# Designing a minibinder against a Bacteroidota metallo-beta-lactamase

Target, a metallo-beta-lactamase from Bacteroidota: MKTKITILLSALILMSSCQPSIEDTVDLNVQNWIHGSQNCENNIDPPIQVVKYNSNTYILRQNKCINYEAPFMFLFFGENKALLMDTGATQEDDIFPLYETVNKIINDWSKKNGEVELIVAHTHKHGDHYAGDGQFKGKPNTSVIGLEVNDVQDFFKIANWPEEVVDYDLGNRMMKIIPIPGHQASSIAVYDTSTKILLTGDTFYPGRLYINDWIAFKMSIERLVKFTDINEVSTILGNHIEMTQTAGVDYPMGSIYQPKEHQLPLSVLTLKELSSTLTKLGDTPTKQIHDSFIIYPVD

Starting binder: MHIEEVKPENKRVLVLVVRRIHKRQGGEGPLNLADPSVFDGLSRGEQVLLKEFIKNLKEYPDEYQEFIRRALE

All structures and binding effects here were predicted by computation, and none was measured.

## Round 1: Val13Lys + Lys51Glu

Val13Lys + Lys51Glu gave a much poorer predicted binder than the starting design, which remained the baseline. Val13, in the binder's first helix, had rested against target Tyr68 and Met253, while Lys51, in its second helix, only grazed target Asp299. The variant could not be placed reliably. Putting a charge in a hydrophobic contact may have been costly, as may bringing an acid near Asp299.

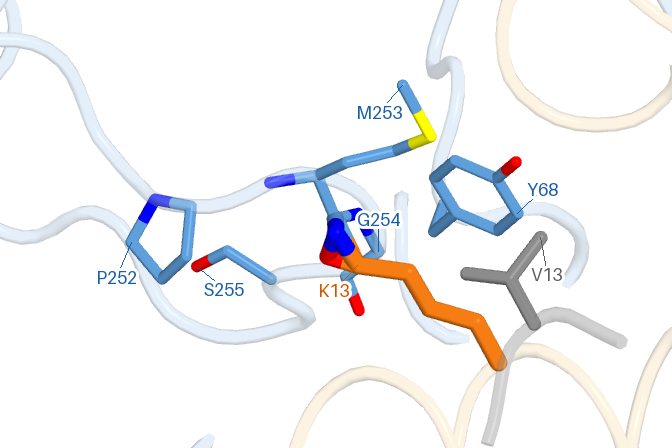
Val13Lys near target Tyr68, Pro252 and Met253, with the old side chain in gray, the new one in orange and target residues in blue. Throughout, dashed lines are the polar contacts of just the one model drawn; only those that persist from model to model count as bonds in the text.

## Round 2: Glu9Met + Ser43Arg

With Glu9Met + Ser43Arg, predicted binding was much weaker. Glu9, in the first helix, had leaned on target Pro252. Ser43, in the binder's loop, had hydrogen-bonded to target Glu69 and sat against Asp128. Arginine might seem a good partner for those acids, but no dependable binding mode emerged, perhaps because the site had room only for something small.

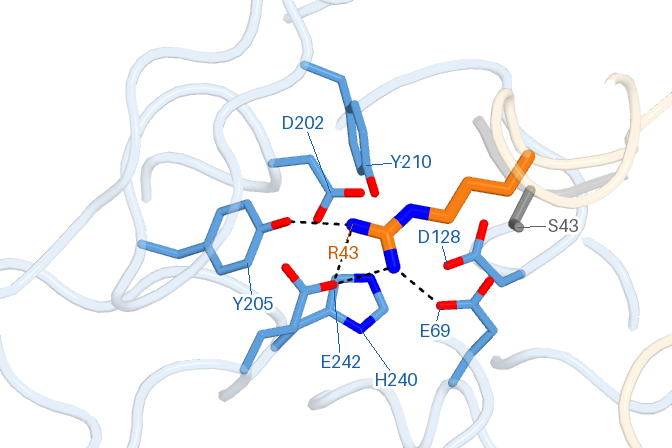
Ser43Arg with target residues including Glu69, Asp128 and Tyr210.

## Round 3: Leu42Phe + Val48Thr

Leu42Phe + Val48Thr was expected to hurt badly. The loop's Leu42 had formed a backbone-to-backbone hydrogen bond with target Gly127, and the second helix's Val48 had touched target Val298. The variant's position on the target was uncertain. A bulky ring could have distorted the loop, and threonine made a nonpolar contact more polar, but the two effects could not be separated.

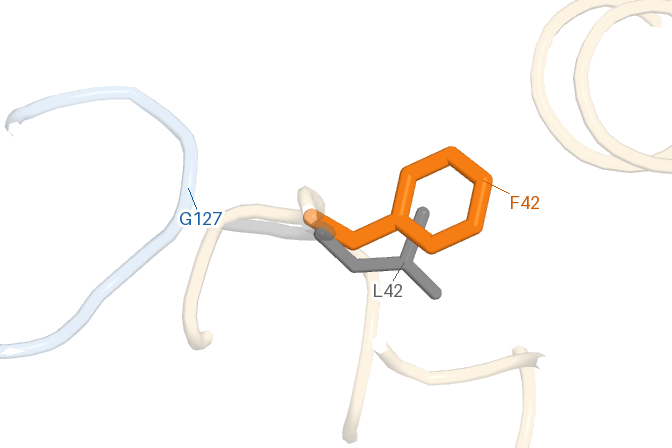
Leu42Phe beside target Gly127.

## Round 4: Gly45Leu + Gln47Arg

Predicted binding fell sharply with Gly45Leu + Gln47Arg. Both positions lay in the second helix and had made only marginal contact, Gly45 with target Tyr210 and Met253, and Gln47 with target His126. Enlarging them left no trustworthy complex. Light contact need not mean free space, and the glycine may have been what let the helix approach so closely.

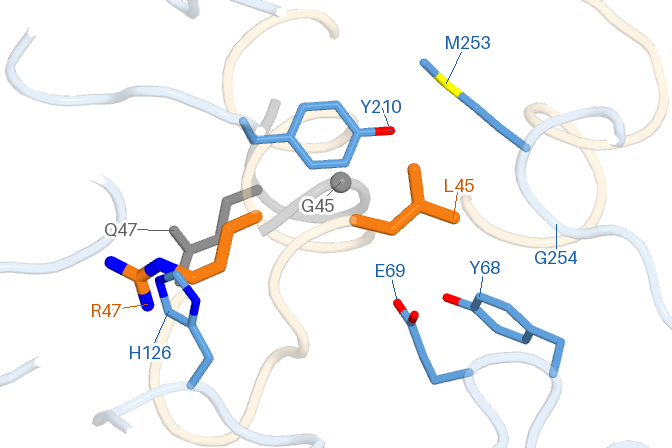
Gly45Leu + Gln47Arg with target residues including His126, Tyr210 and Met253.

## Round 5: Asp40Ile + Leu42Phe

Asp40Ile + Leu42Phe also made a much poorer predicted binder. The loop's Asp40 had only brushed target Tyr130, and Leu42 had supplied the backbone bond to target Gly127. Again the binder found no convincing placement. Phe42 had now fared badly with two different partners, which cast suspicion on it without clearing Ile40.

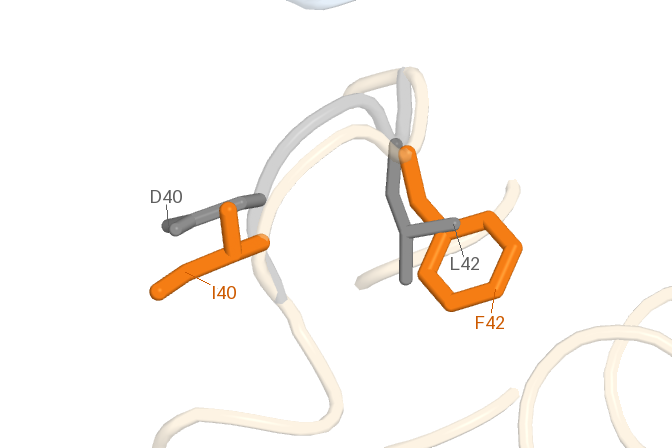
Asp40Ile + Leu42Phe, with no target residue close enough to be drawn.

## Round 6: Leu42His + Gly45Phe

For Leu42His + Gly45Phe, predicted binding was far weaker, and the starting design stayed the baseline. One ring replaced the leucine whose backbone bonded to target Gly127, and another replaced the glycine next to target Tyr210 and Met253. No reliable complex resulted. Crowding at binder position 45 would fit both this round and round 4, though the loop swap could also have been responsible.

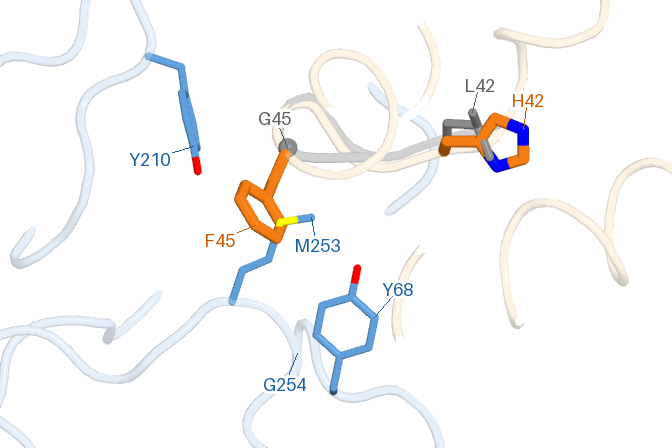
Leu42His + Gly45Phe laid onto the earlier design's pose, near target Tyr68, Tyr210 and Met253.

## Round 7: Ser43Thr + Arg44Leu

Ser43Thr + Arg44Leu was expected to hurt, though less severely. Thr43 stayed against target Glu69 and Asp128 but lacked serine's hydrogen bond to Glu69. Arg44, at the start of the second helix, had reached target His126, His183, Tyr210, Asn212 and Val298. Leucine kept most of those contacts but gave up His126 and the hydrogen bond to Asn212.

The backbone bond to target Gly127 shifted from binder Leu42 to Gly41, and binder Glu46 no longer lay against target Tyr68. A new salt bridge from binder Lys23 to target Glu92 evidently did not compensate.

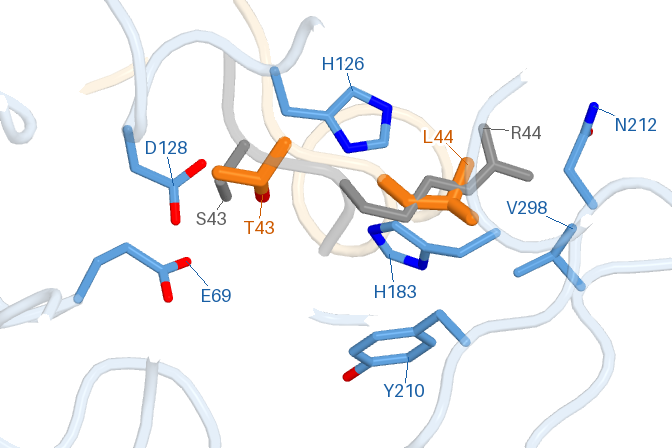
Ser43Thr + Arg44Leu with target Glu69, His126, Asp128, His183, Tyr210, Asn212 and Val298.

## Round 8: Gly41Gln + Arg44Gly

Gly41Gln + Arg44Gly produced a much better predicted binder and became the baseline. In the loop, Gln41 kept the backbone hydrogen bond to target Tyr130 and added side-chain contact with it. Gly44 surrendered the arginine's broad contacts and its bond to target Asn212, merely skimming His126, Asp128 and Tyr210.

The lost contacts did not explain the gain. Possibly a large side chain at binder position 44, whether arginine or leucine, kept the helix from settling. In the new baseline, binder Val48 reached target Tyr210 as well as Val298.

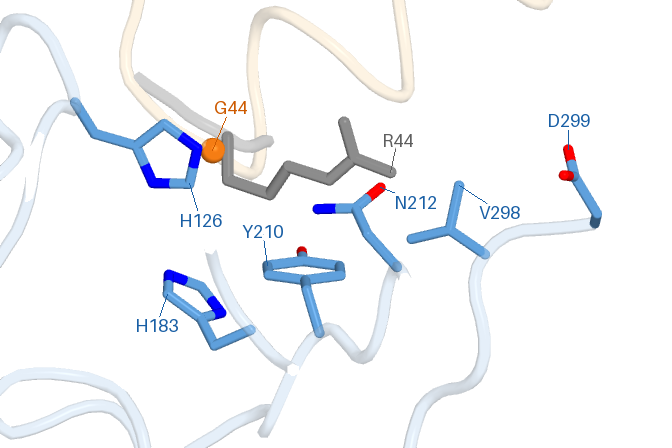
Arg44Gly with target residues including His126, His183, Tyr210 and Asn212.

## Round 9: Leu16Asn + Val48Glu

Against the new baseline, Leu16Asn + Val48Glu greatly weakened predicted binding. Leu16, in the first helix, had lain against target Tyr68, whereas asparagine made no lasting contact. Glu48 still touched target Val298 but lost Tyr210. Each swap traded a hydrophobic side chain for a polar one and lost an aromatic partner, a plausible reason for the decline.

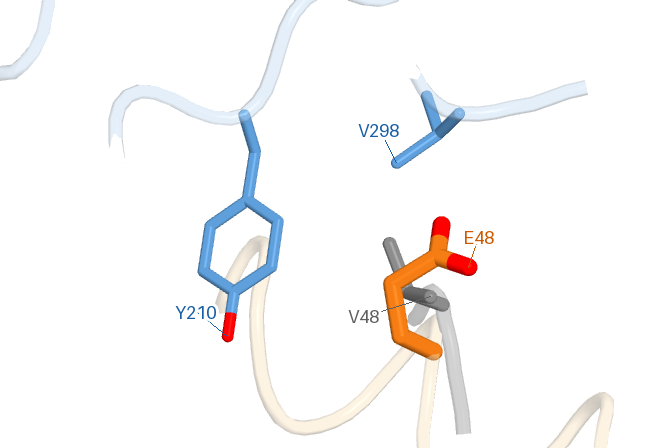
Val48Glu beside target Tyr210 and Val298.

## Round 10: Leu42Ile + Glu46Ile

Leu42Ile + Glu46Ile was a far poorer predicted binder, with no well-defined complex. Glu46, in the second helix, had touched and hydrogen-bonded to target Tyr68, despite sitting near the like-charged Glu69. Isoleucine removed that possible repulsion but could not make the side-chain bond. At binder position 42, branching close to the backbone may have disturbed the link to target Gly127.

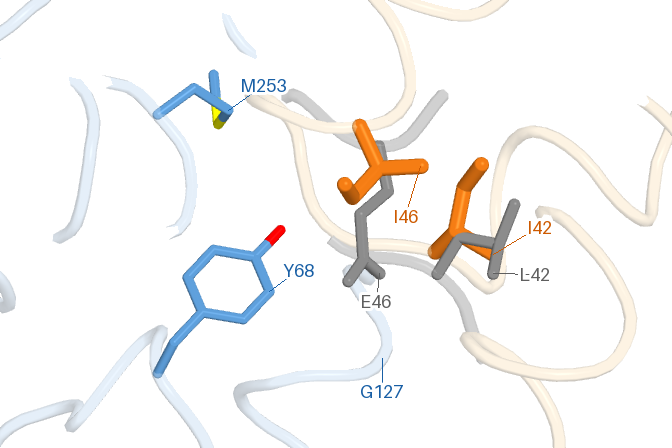
Leu42Ile + Glu46Ile with target Tyr68, Gly127 and Met253.

## Round 11: Gln41Ile + Leu42Arg

Gln41Ile + Leu42Arg was expected to hurt substantially. These neighbouring loop residues had hydrogen-bonded through their backbones to target Tyr130 and Gly127, respectively, and the variant could not be positioned with confidence. Although both new residues retained the necessary backbone atoms, their side chains may have favored a different loop shape.

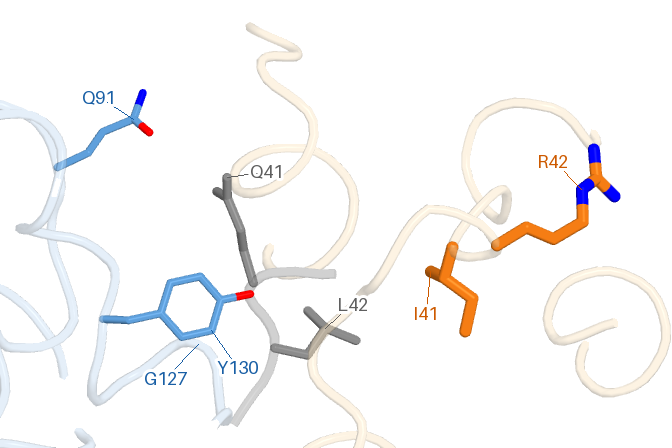
Gln41Ile + Leu42Arg laid onto the earlier design's pose, with target Gln91, Gly127 and Tyr130.

## Round 12: Leu16Trp + Leu49Met

Predicted binding was weaker with Leu16Trp + Leu49Met. Trp16 lost leucine's contact with target Tyr68 and only grazed Asn67. In the second helix, Met49 met target Met253 as leucine had. The visible loss was therefore at binder position 16, where neither a small polar residue nor a large aromatic one had reproduced leucine's fit.

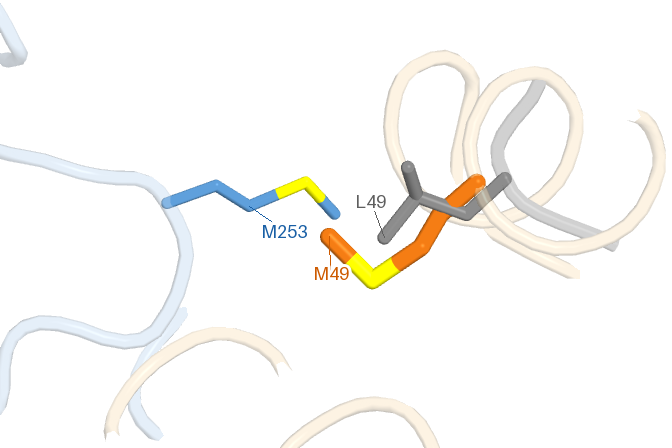
Leu49Met beside target Met253.

## Round 13: Gln41Gly + Gln47Glu

Gln41Gly + Gln47Glu strengthened predicted binding and was carried forward as the baseline. Restoring Gly41 removed the side-chain contact with target Tyr130 but preserved the backbone bond. Where Gln47 had hardly reached target His126, Glu47 sat against it and formed a hydrogen bond, a natural pairing of a carboxylate with a histidine donor. Binder Glu46 lay less closely against target Tyr68 but kept its hydrogen bond.

The new bond was the likeliest source of the gain, although Glu47 was not tested alone. Gln41 proved dispensable here, which suggested that Gly44 had driven the improvement in round 8.

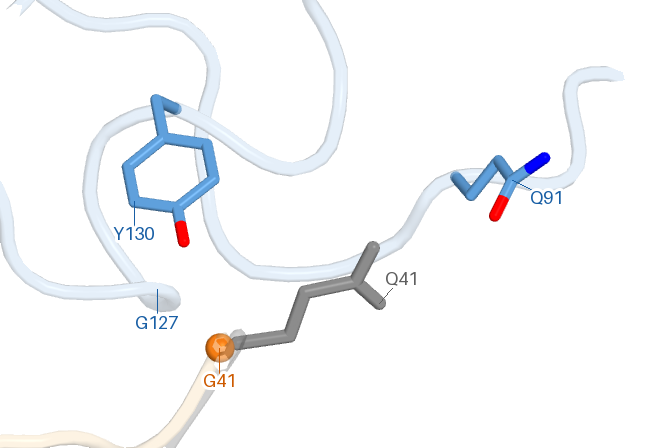
Gln41Gly with target Gln91, Gly127 and Tyr130.

## Round 14: Leu42His + Leu49Met

Leu42His + Leu49Met was a much poorer predicted binder than the updated baseline. Leu42 had provided the backbone bond to target Gly127 and Leu49 the contact with target Met253, but the variant had no credible placement. Since Met49 had been compatible with a defined complex in round 12, histidine in the loop was the likelier cause.

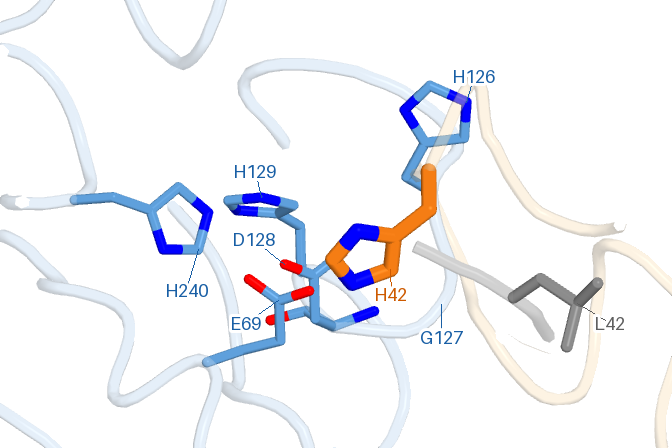
Leu42His laid onto the earlier design's pose, with target residues including His126, Gly127 and Asp128.

## Round 15: Leu42Val + Glu46Ser

Leu42Val + Glu46Ser left predicted binding far weaker and the binding mode unresolved. Serine removed the charge near target Glu69 but may have been too short to reach Tyr68 as glutamate had. Valine, like every replacement tried for binder Leu42, came with the loss of a reliable complex. The backbone bond to target Gly127 did not itself explain this preference, so leucine may have been supporting the loop's shape.

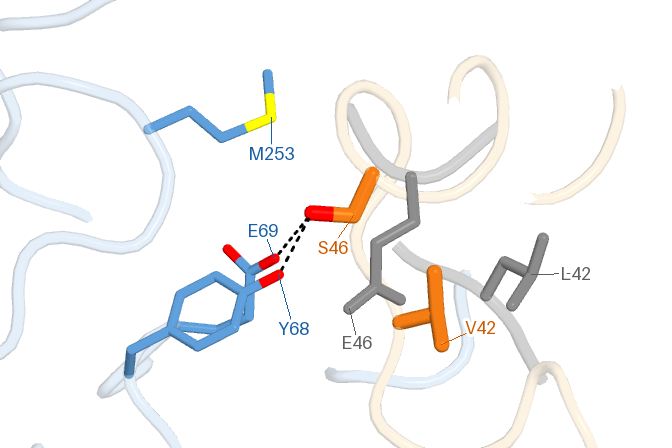
Leu42Val + Glu46Ser with target Tyr68, Glu69 and Met253.

## Round 16: Glu9Met + Leu49Glu

Glu9Met + Leu49Glu was expected to hurt. Met9 lost the contact with target Pro252, while Glu49 stayed against target Met253, placing a charge beside a nonpolar side chain. Binder Asn10 gained a hydrogen bond to the Met253 backbone and binder Glu46 settled against target Tyr68 again, but these were not enough. That a complex persisted with Met9 pointed toward Arg43 as the greater problem in round 2, albeit on a different baseline.

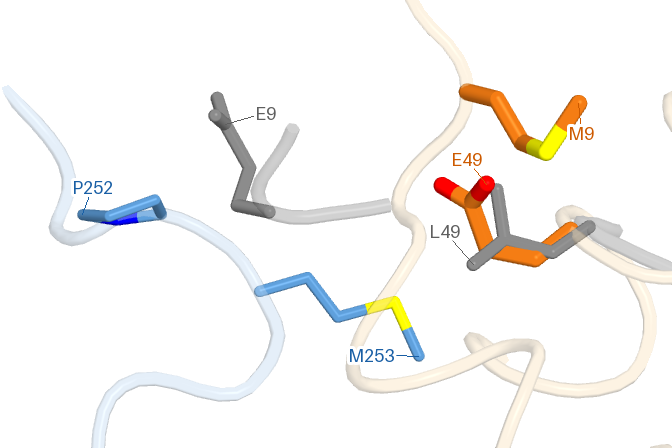
Glu9Met + Leu49Glu beside target Pro252 and Met253.

## Round 17: Ser43His + Leu49Met

With Ser43His + Leu49Met, predicted binding was much weaker and the baseline stood. His43 kept the hydrogen bond to target Glu69 and the contact with Asp128, and additionally touched Gly127. Met49 remained against target Met253. These contacts did not account for the drop, though a ring may have strained a site suited to serine.

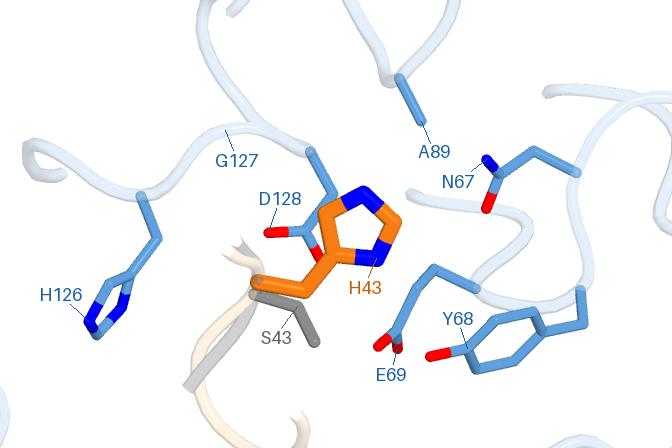
Ser43His with target residues including Glu69, Gly127 and Asp128.

## The resulting design

The best design came from round 13. It differed from the start only by Arg44Gly + Gln47Glu and was a much better predicted binder, with a confidently modelled interface.

Final binder: MHIEEVKPENKRVLVLVVRRIHKRQGGEGPLNLADPSVFDGLSGGEEVLLKEFIKNLKEYPDEYQEFIRRALE

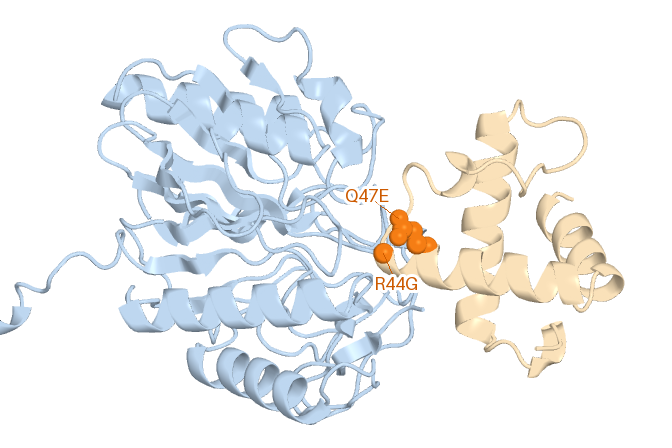
The final complex, with the target in pale blue, the binder in pale orange and the changed positions, Arg44Gly + Gln47Glu, as orange spheres.

## What the predictions favored for this target

Because swaps came in pairs, preferences at single positions remained inferences. The predictions favored a binder loop that offered backbone hydrogen bonds from Gly41 to target Tyr130 and from Leu42 to target Gly127, with a small Ser43 bonding to target Glu69. In the second helix they favored glycine at positions 44 and 45, followed by Glu46 and Glu47 bonding to target Tyr68 and His126, respectively.

Around this polar core, they favored modest aliphatic side chains on the binder: Val13 against target Tyr68 and Met253, Leu16 against Tyr68, Val48 against Tyr210 and Val298, and Leu49 against Met253. Binder Glu9 added a contact with target Pro252.

The changes to avoid were replacing binder Leu42, adding bulk at positions 43 to 45, removing Glu46 to relieve its apparent charge conflict, and putting polar or charged residues in the hydrophobic contacts. A close fit with well-placed hydrogen bonds appeared to matter more to predicted binding than touching as much of the target as possible.